# A minibinder against a Gemmatimonadota DUF4258 protein

The binder covers a stretch of β-sheet and the adjoining loops on a DUF4258 domain-containing protein from Gemmatimonadota. This surface combines aromatic and aliphatic strand residues, a proline-rich loop and several arginines.

Target sequence: MCRVWVPGKPPGHQAKARSCSNIERSAPAGSWIVERPGRDRRVVHVRVVDERRPGVVVRMRVYELRDGKLIREG

Starting binder: QEEEEEEEEEEEFEKARRIYRAFASLAELDDEDDDFLLDAFAAFIQFQEQKMSLKEFIKAFKKLIKKYKDKYKDADEIKKFL

In silico complex, binder last:
């Protein structure tokens, strides 16, 4: 399951989790695509969408879920 | 002195981390709701990335408690970390 998160919007106004299939098509510029992978539920993957181009992922980050520490950035 | 400013920033960071961990622990106990857990996670990471102040972070978490109060009956216990 994936979730499009728009920085600056309150949690009550964020989109709900959905299928990861073609999720980039729903991702506005400057948003994050947030995923809790089924194979390792201790981490969260965040794909950072370009600030100018909707749906264009320019960075991927892996965080530890329990404390929010960045483990990897690609 | 710069040392005092760094200590204050670390205290704010640790406070925000404690709040986040309390929320994460509730979601792990319930085992079913990525929405609540990812809401808390996203807010904490925005604070960590300096896209959100501590005041904004606390406000977001108060809204999370209110939003998920019926779903997580122990969510009010987290208020003591705020």
């Amino acid at each position: 399951m994936c979730r499009v998160w728009v920085p600056g919007k309150p949690p009550g106004h964020q989109a709900k989790a959905r299928s990861c299939s073609n999720i980039e098509r729903s991702a506005p510029a400057g948003s994050w695509i947030v995923e809790r992978p089924g194979r390792d539920r201790r981490v969260v993957h965040v794909r950072v969408v370009d600030e100018r181009r909707p749906g264009v992922v320019v960075r991927m980050r892996v965080y530890e879920l329990r404390d929010g520490k960045l483990i990897r950035e690609g | 002195q710069e040392e005092e400013e760094e200590e204050e920033e670390e205290e704010e960071f640790e406070k925000a981390r404690r709040i986040y961990r309390a929320f994460a622990s509730l979601a792990e106990l319930d085992d079913e709701d990525d929405d609540f857990l990812l809401d808390a996670f996203a807010a904490f990471i925005q604070f960590q990335e300096q896209k959100m102040s501590l005041k904004e972070f606390i406000k977001a978490f108060k809204k999370l408690i209110k939003k998920y109060k019926d779903k997580y009956k122990d969510a009010d216990e987290i208020k003591k970390f705020l």

All structures and binding changes here are computational predictions, with no measurement to confirm them. Each step alters the template, the best design so far. The 82-residue binder starts with helix 2 across the sheet, flanked by helices 1 and 3.

## The sheet and the proline-rich loop

Step 1, K63->E, leaves predicted affinity about the same. The helix 3 lysine has no stable contact, and glutamate only grazes target P10 and P11.

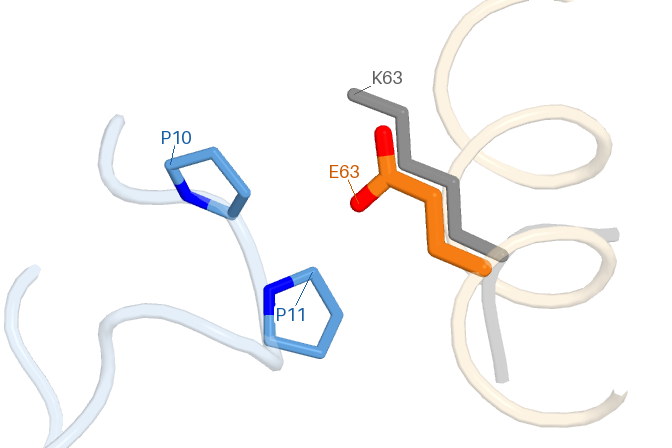
K63->E beside target P10 and P11, with the old side chain gray, the new one orange and target residues blue. The close-ups each come from a single predicted structure, whose polar contacts are dashed; some don't hold up in repeat predictions, and the text doesn't count them.

Step 2, D34->Y/L37->W/F41->W/K51->H, gives a predicted loss. On helix 2, W37 keeps leucine's partners and W41 extends to target V34 and L65, while loop residue H51 reaches target P7. However, Y34 gives up the aspartate's salt bridges to target R36 and R41, which may outweigh the added packing.

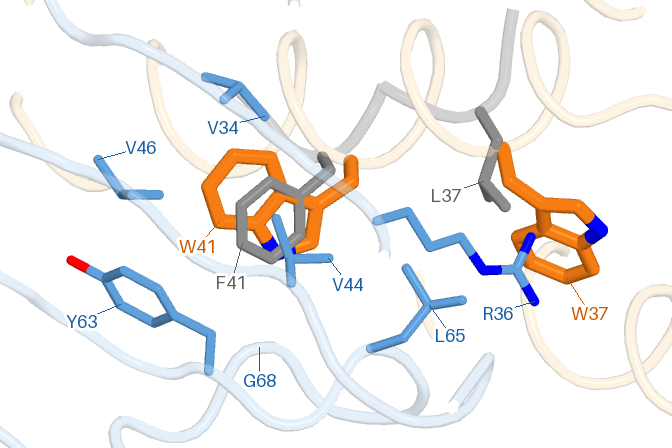
F41->W and L37->W with target V34, R36, V44, V46, Y63 and L65.

With L29->K/A42->L/A43->Y/Q46->E in step 3, predicted affinity rises. On helix 2, L42 reaches beyond target W5 to W32 and V34, and Y43 lies against target W5 and P11. Binder E46 adds hydrogen bonds to target W5 and the G8 backbone, while position 29 stays clear of the interface. Replacing alanines plausibly buries more nonpolar surface, though no substitution is isolated. This design becomes the template.

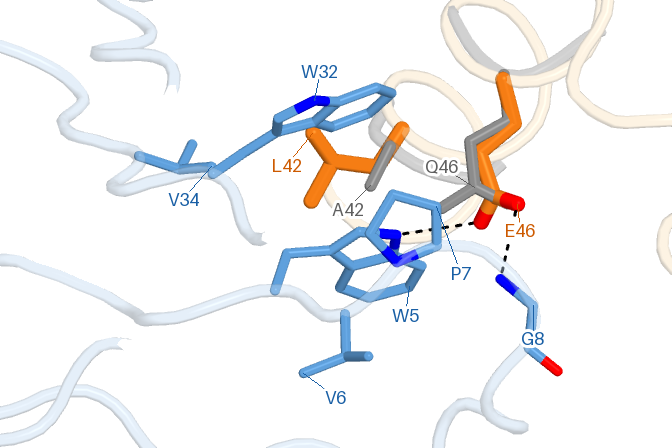
Q46->E and A42->L with target W5, P7, G8, W32 and V34.

Step 4, K67->M, brings a predicted gain and is carried forward. The helix 3 lysine has no lasting partner, whereas methionine rests on target P11 and G12. A flexible, uncharged chain probably suits this nonpolar patch. Binder Y43 also gains a hydrogen bond to the backbone of target P10.

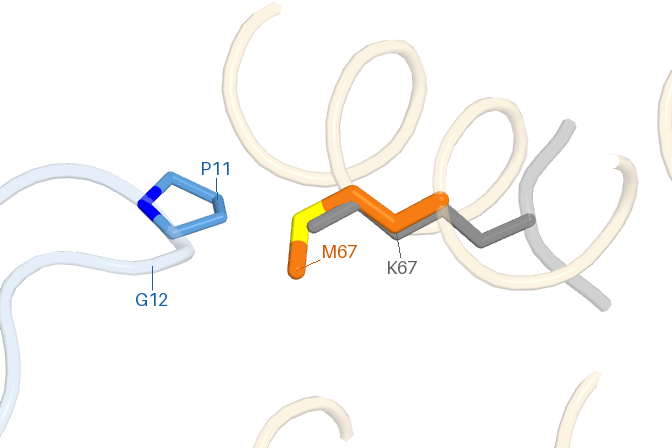
K67->M beside target P11 and G12.

Step 5, R21->Q/L38->Y, is a poorer predicted binder. Position 21 on helix 1 is marginal with either residue. On helix 2, L38 contacts target V34, R36 and V44, but tyrosine retains only R36, suggesting that the ring fits poorly against the valines.

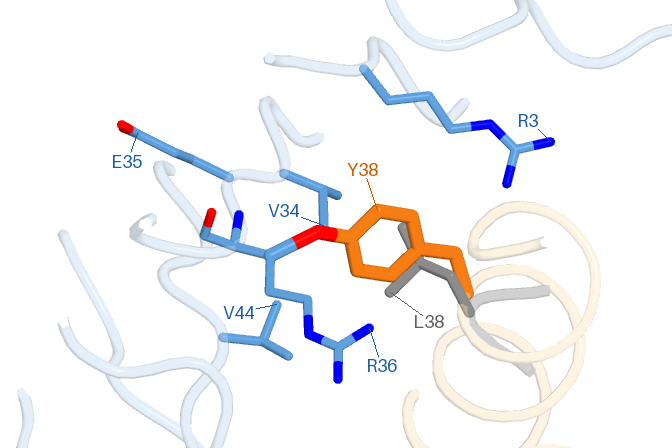
L38->Y with target V34, R36 and V44.

Predicted affinity falls in step 6, A60->N/L64->Y, both on helix 3. Tyrosine makes fuller contact with target P11 than leucine does, but asparagine loses alanine's contact with that proline. Binder Y43 also loses its bond to target P10, so the added bulk may unsettle the fit around the loop.

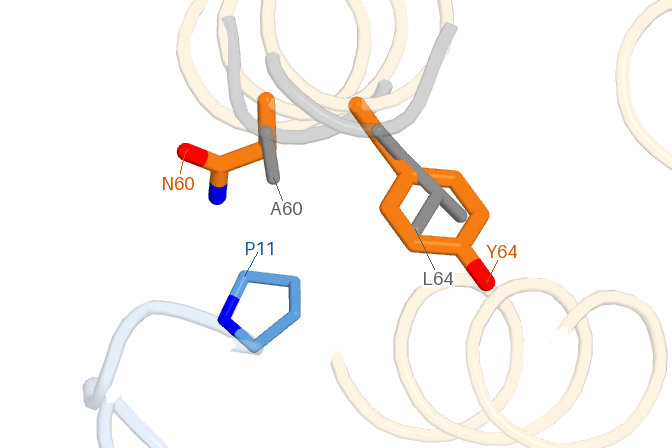
L64->Y and A60->N beside target P11.

## Helix 2 and its neighbors across the strands

The step 7 design, E46->Q/E49->K, is predicted to bind more weakly. Q46 keeps the hydrogen bond to target W5 but drops the one to the G8 backbone. K49 replaces a salt bridge to target R61 and a hydrogen bond to target Y63 with a positive charge beside that arginine, a likely source of repulsion.

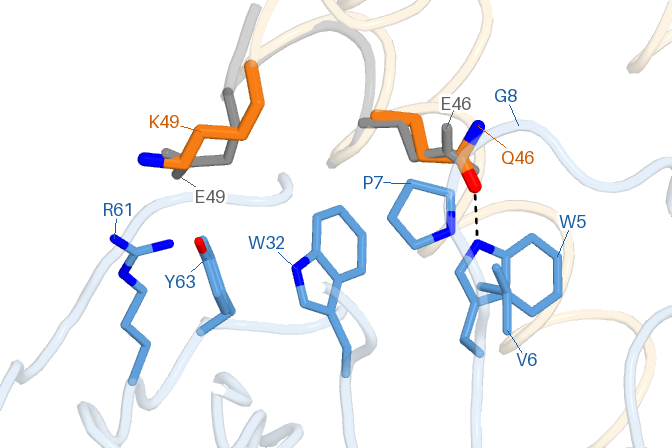
E46->Q and E49->K with target W5, G8, W32, R61 and Y63.

Step 8, Y20->N/I45->F, produces a large predicted loss. On helix 1, the hydrogen bond from position 20 moves from the backbone of target L65 to that of R66. F45 keeps target W32 and Y63 but trades G68 for V46, and binder E49 loses its bond to target Y63. The ring may crowd this site, although its effect cannot be separated from that of N20.

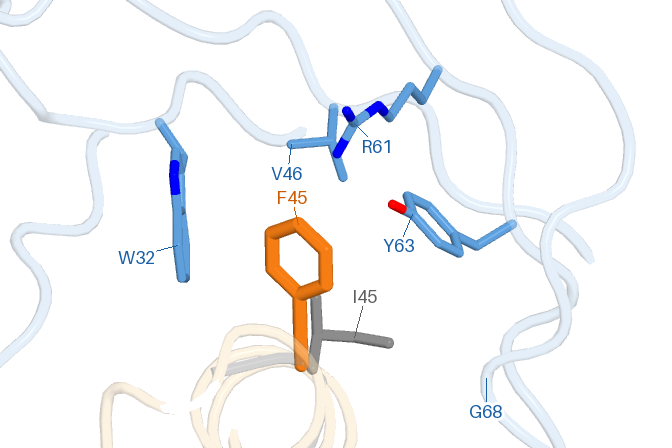
I45->F among target W32, V46, Y63 and G68.

Predicted affinity falls sharply with L42->W/K63->L in step 9. Binder L63 touches target P11 as lysine does, and W42 adds target V46 to leucine's partners. Elsewhere, the binder loses the E49 salt bridge to target R61 and the Y43 bond to target P10. Tryptophan may be too large to let helix 2 sit as before.

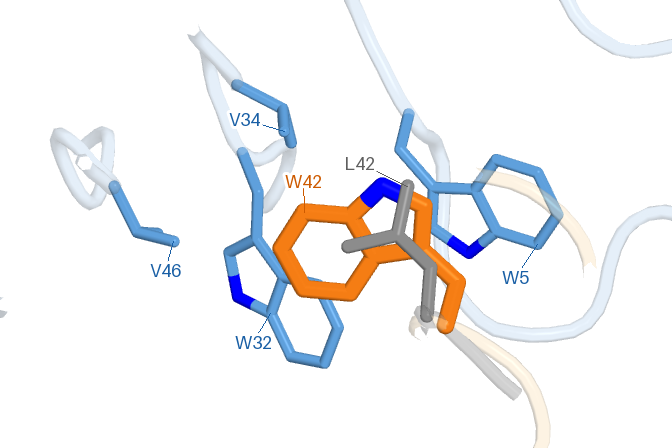
L42->W with target W5, W32, V34 and V46.

Step 10, R21->I/D39->S/L42->I/Y43->F, yields a poorer predicted binder. I21 touches target D67, S39 swaps a salt bridge to target R3 for a hydrogen bond, and I42 keeps leucine's partners. F43 still covers target W5 and P11 but lacks the hydroxyl that binds the K9 and P10 backbone. That omission may contribute, as may the lost bond between binder E46 and target W5.

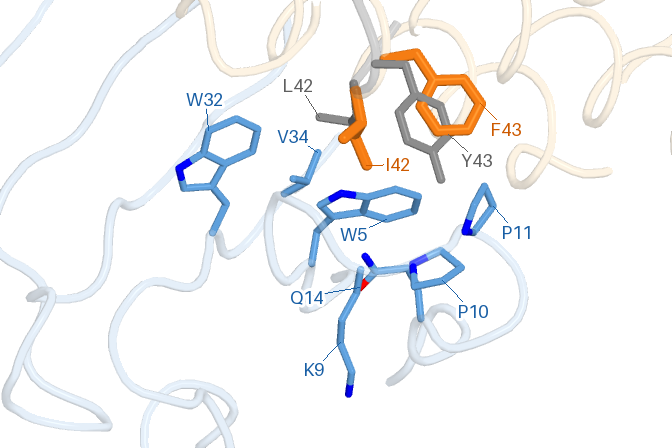
Y43->F and L42->I with target W5, K9, P10, P11, W32 and V34.

A predicted loss follows R17->A/L38->F/Y43->M/K63->Q in step 11. A17 and Q63 weaken peripheral contacts, and F38 exchanges target V34 for L65. M43 preserves packing on target W5 and P11 without tyrosine's hydrogen bonds, again suggesting that nonpolar contact alone is not enough there.

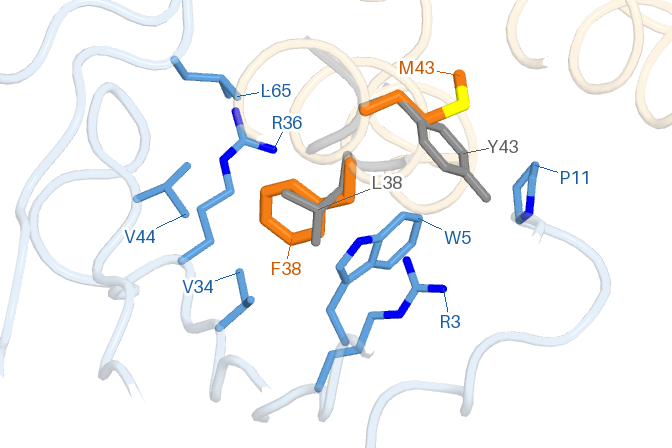
L38->F and Y43->M with target W5, P11, V34, R36, V44 and L65.

Step 12, Y20->R/F41->K, is predicted to bind much more weakly. R20 touches target D67 but loses tyrosine's bond to the target L65 backbone. K41 bonds to that backbone instead, abandoning the phenyl ring's contacts with target V44 and Y63. Placing a charge at this hydrophobic site is probably costly.

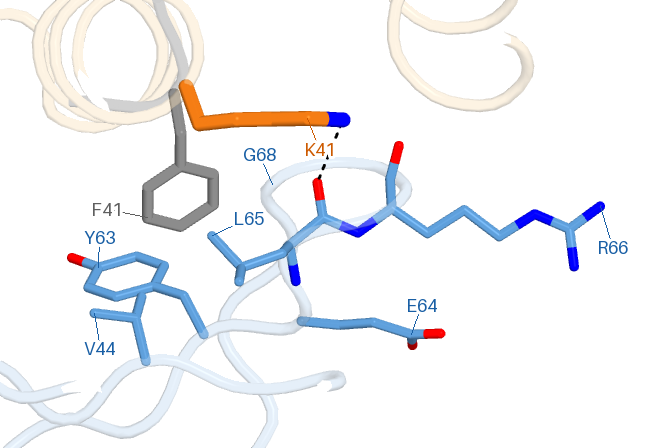
F41->K with target V44, Y63 and L65.

## The basic rim and adjoining surface

Step 13, D31->G/K63->E, makes no appreciable difference to predicted affinity, and the template stands. Loop position 31 has no stable contact either way, and E63 rests on target P11 as lysine does. As in step 1, the sign of the charge seems unimportant here.

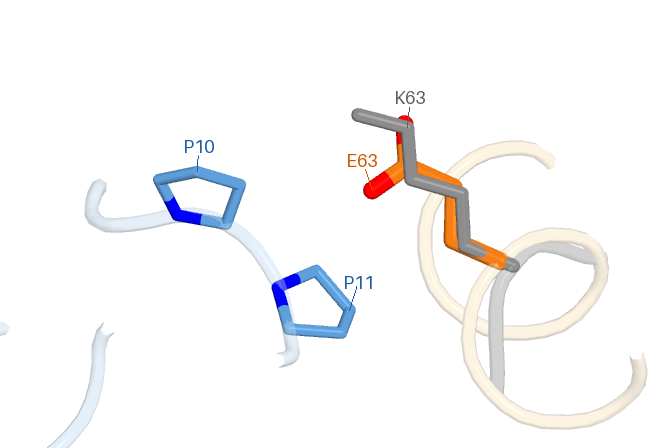
K63->E next to target P10 and P11.

The step 14 design, D39->S/K55->R, is predicted to bind more tightly and becomes the template. Position 55 on helix 3 stays away from the target. S39 keeps the contact with target W5 and hydrogen-bonds to R3, whose salt bridge passes from binder D39 to D35. This arrangement may suit the arginine better, and it suggests that serine is not behind the outcome of step 10.

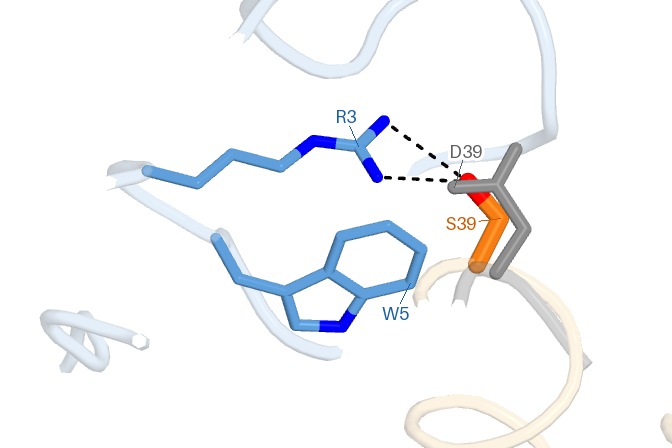
D39->S with target R3 and W5.

Step 15, F41->L/L42->A/Y43->S/A60->N, causes a steep predicted loss. L41 retains only target V44, A42 retains only target W5, and S43 scarcely reaches target W5 and P11. N60 still contacts that proline. Shrinking three consecutive side chains probably leaves the center of the interface underfilled.

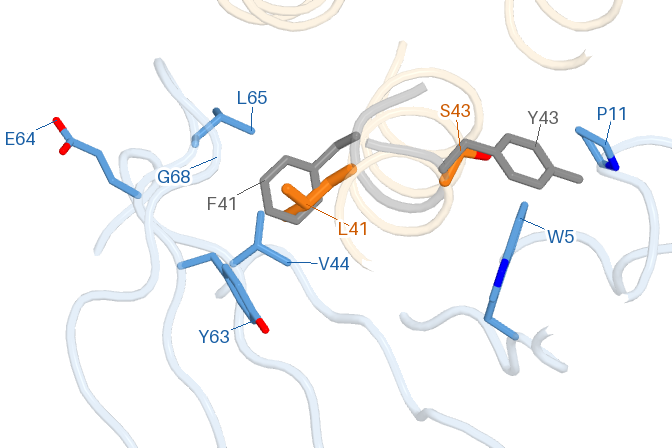
F41->L and Y43->S with target W5, P11, V44, Y63 and L65.

R21->K/D35->E/Y43->S/Q48->L, in step 16, is a far poorer predicted binder. K21 and L48 lose hydrogen bonds to the backbones of target R66 and G68, respectively. E35 lacks aspartate's salt bridges to target R3 and K16, and S43 gives up tyrosine's packing and hydrogen bonds. The damage is probably spread across these sites.

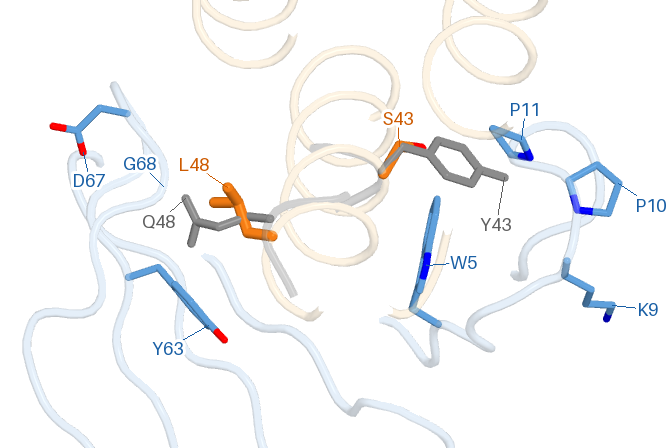
Y43->S and Q48->L with target W5, K9, P10, P11 and G68.

In step 17, D35->F, predicted affinity falls. At the start of helix 2, phenylalanine packs against target R3, W5 and P11. It forfeits the salt bridges to R3 and K16 and the backbone hydrogen bond to R3, and binder S39 also releases that arginine. Charge pairing appears to be worth more here than nonpolar contact.

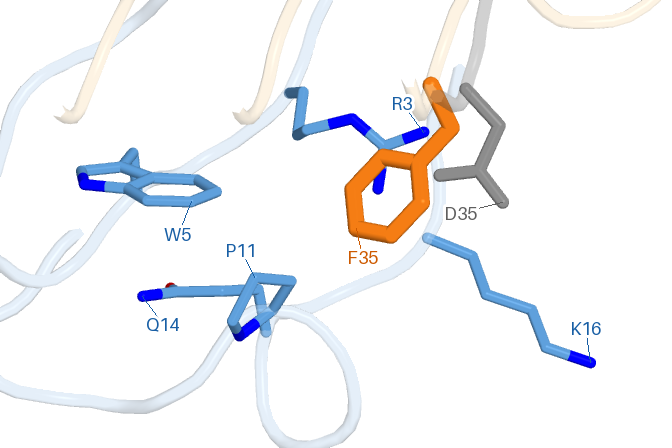
D35->F with target R3, W5, P11 and K16.

## What the target asks of a binder

The best design, from step 14, carries L29->K/D39->S/A42->L/A43->Y/Q46->E/K55->R/K67->M. It is predicted to bind much more tightly than the starting binder, with a confidently modelled interface.

Final binder: QEEEEEEEEEEEFEKARRIYRAFASLAEKDDEDDDFLLSAFLYFIEFQEQKMSLREFIKAFKKLIKMYKDKYKDADEIKKFL

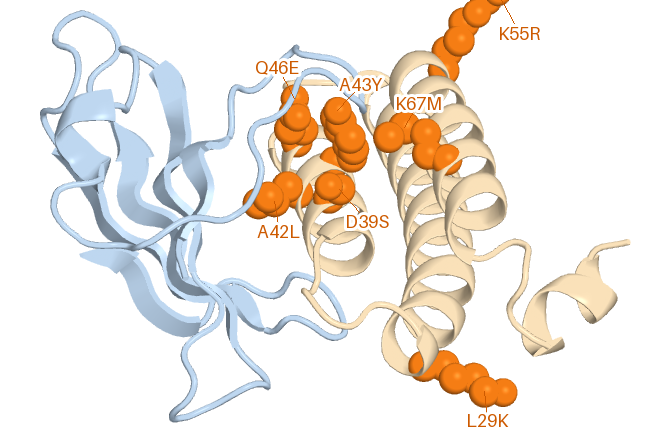
The final complex, with the target pale blue, the binder pale orange and side chains that differ from the start as orange spheres.

The predictions favor a closely fitted hydrophobic face on helix 2. Binder L38, F41, L42 and I45 cover target W5, W32, V34, V44 and Y63. At the proline-rich loop, they favor tyrosine at 43, which combines packing with backbone hydrogen bonds, and methionine at 67 against target P11 and G12.

Around this core, they favor aspartates at 34 and 35 facing target R36, R41, R3 and K16, with serine at 39 beside R3. Glutamates at 46 and 49 supply hydrogen bonds, while binder Y20, R21 and Q48 engage the backbone of the target's L65–G68 loop. Position 63 tolerates either charge.

The predictions disfavor larger aromatics at 38, 41, 42 or 45, a shrunken core, lysine at 41 or 49, and removal of the Y43 hydroxyl or the acids at 34 and 35. Most of these warnings rest on combined substitutions, so individual positions are less certain than the overall pattern.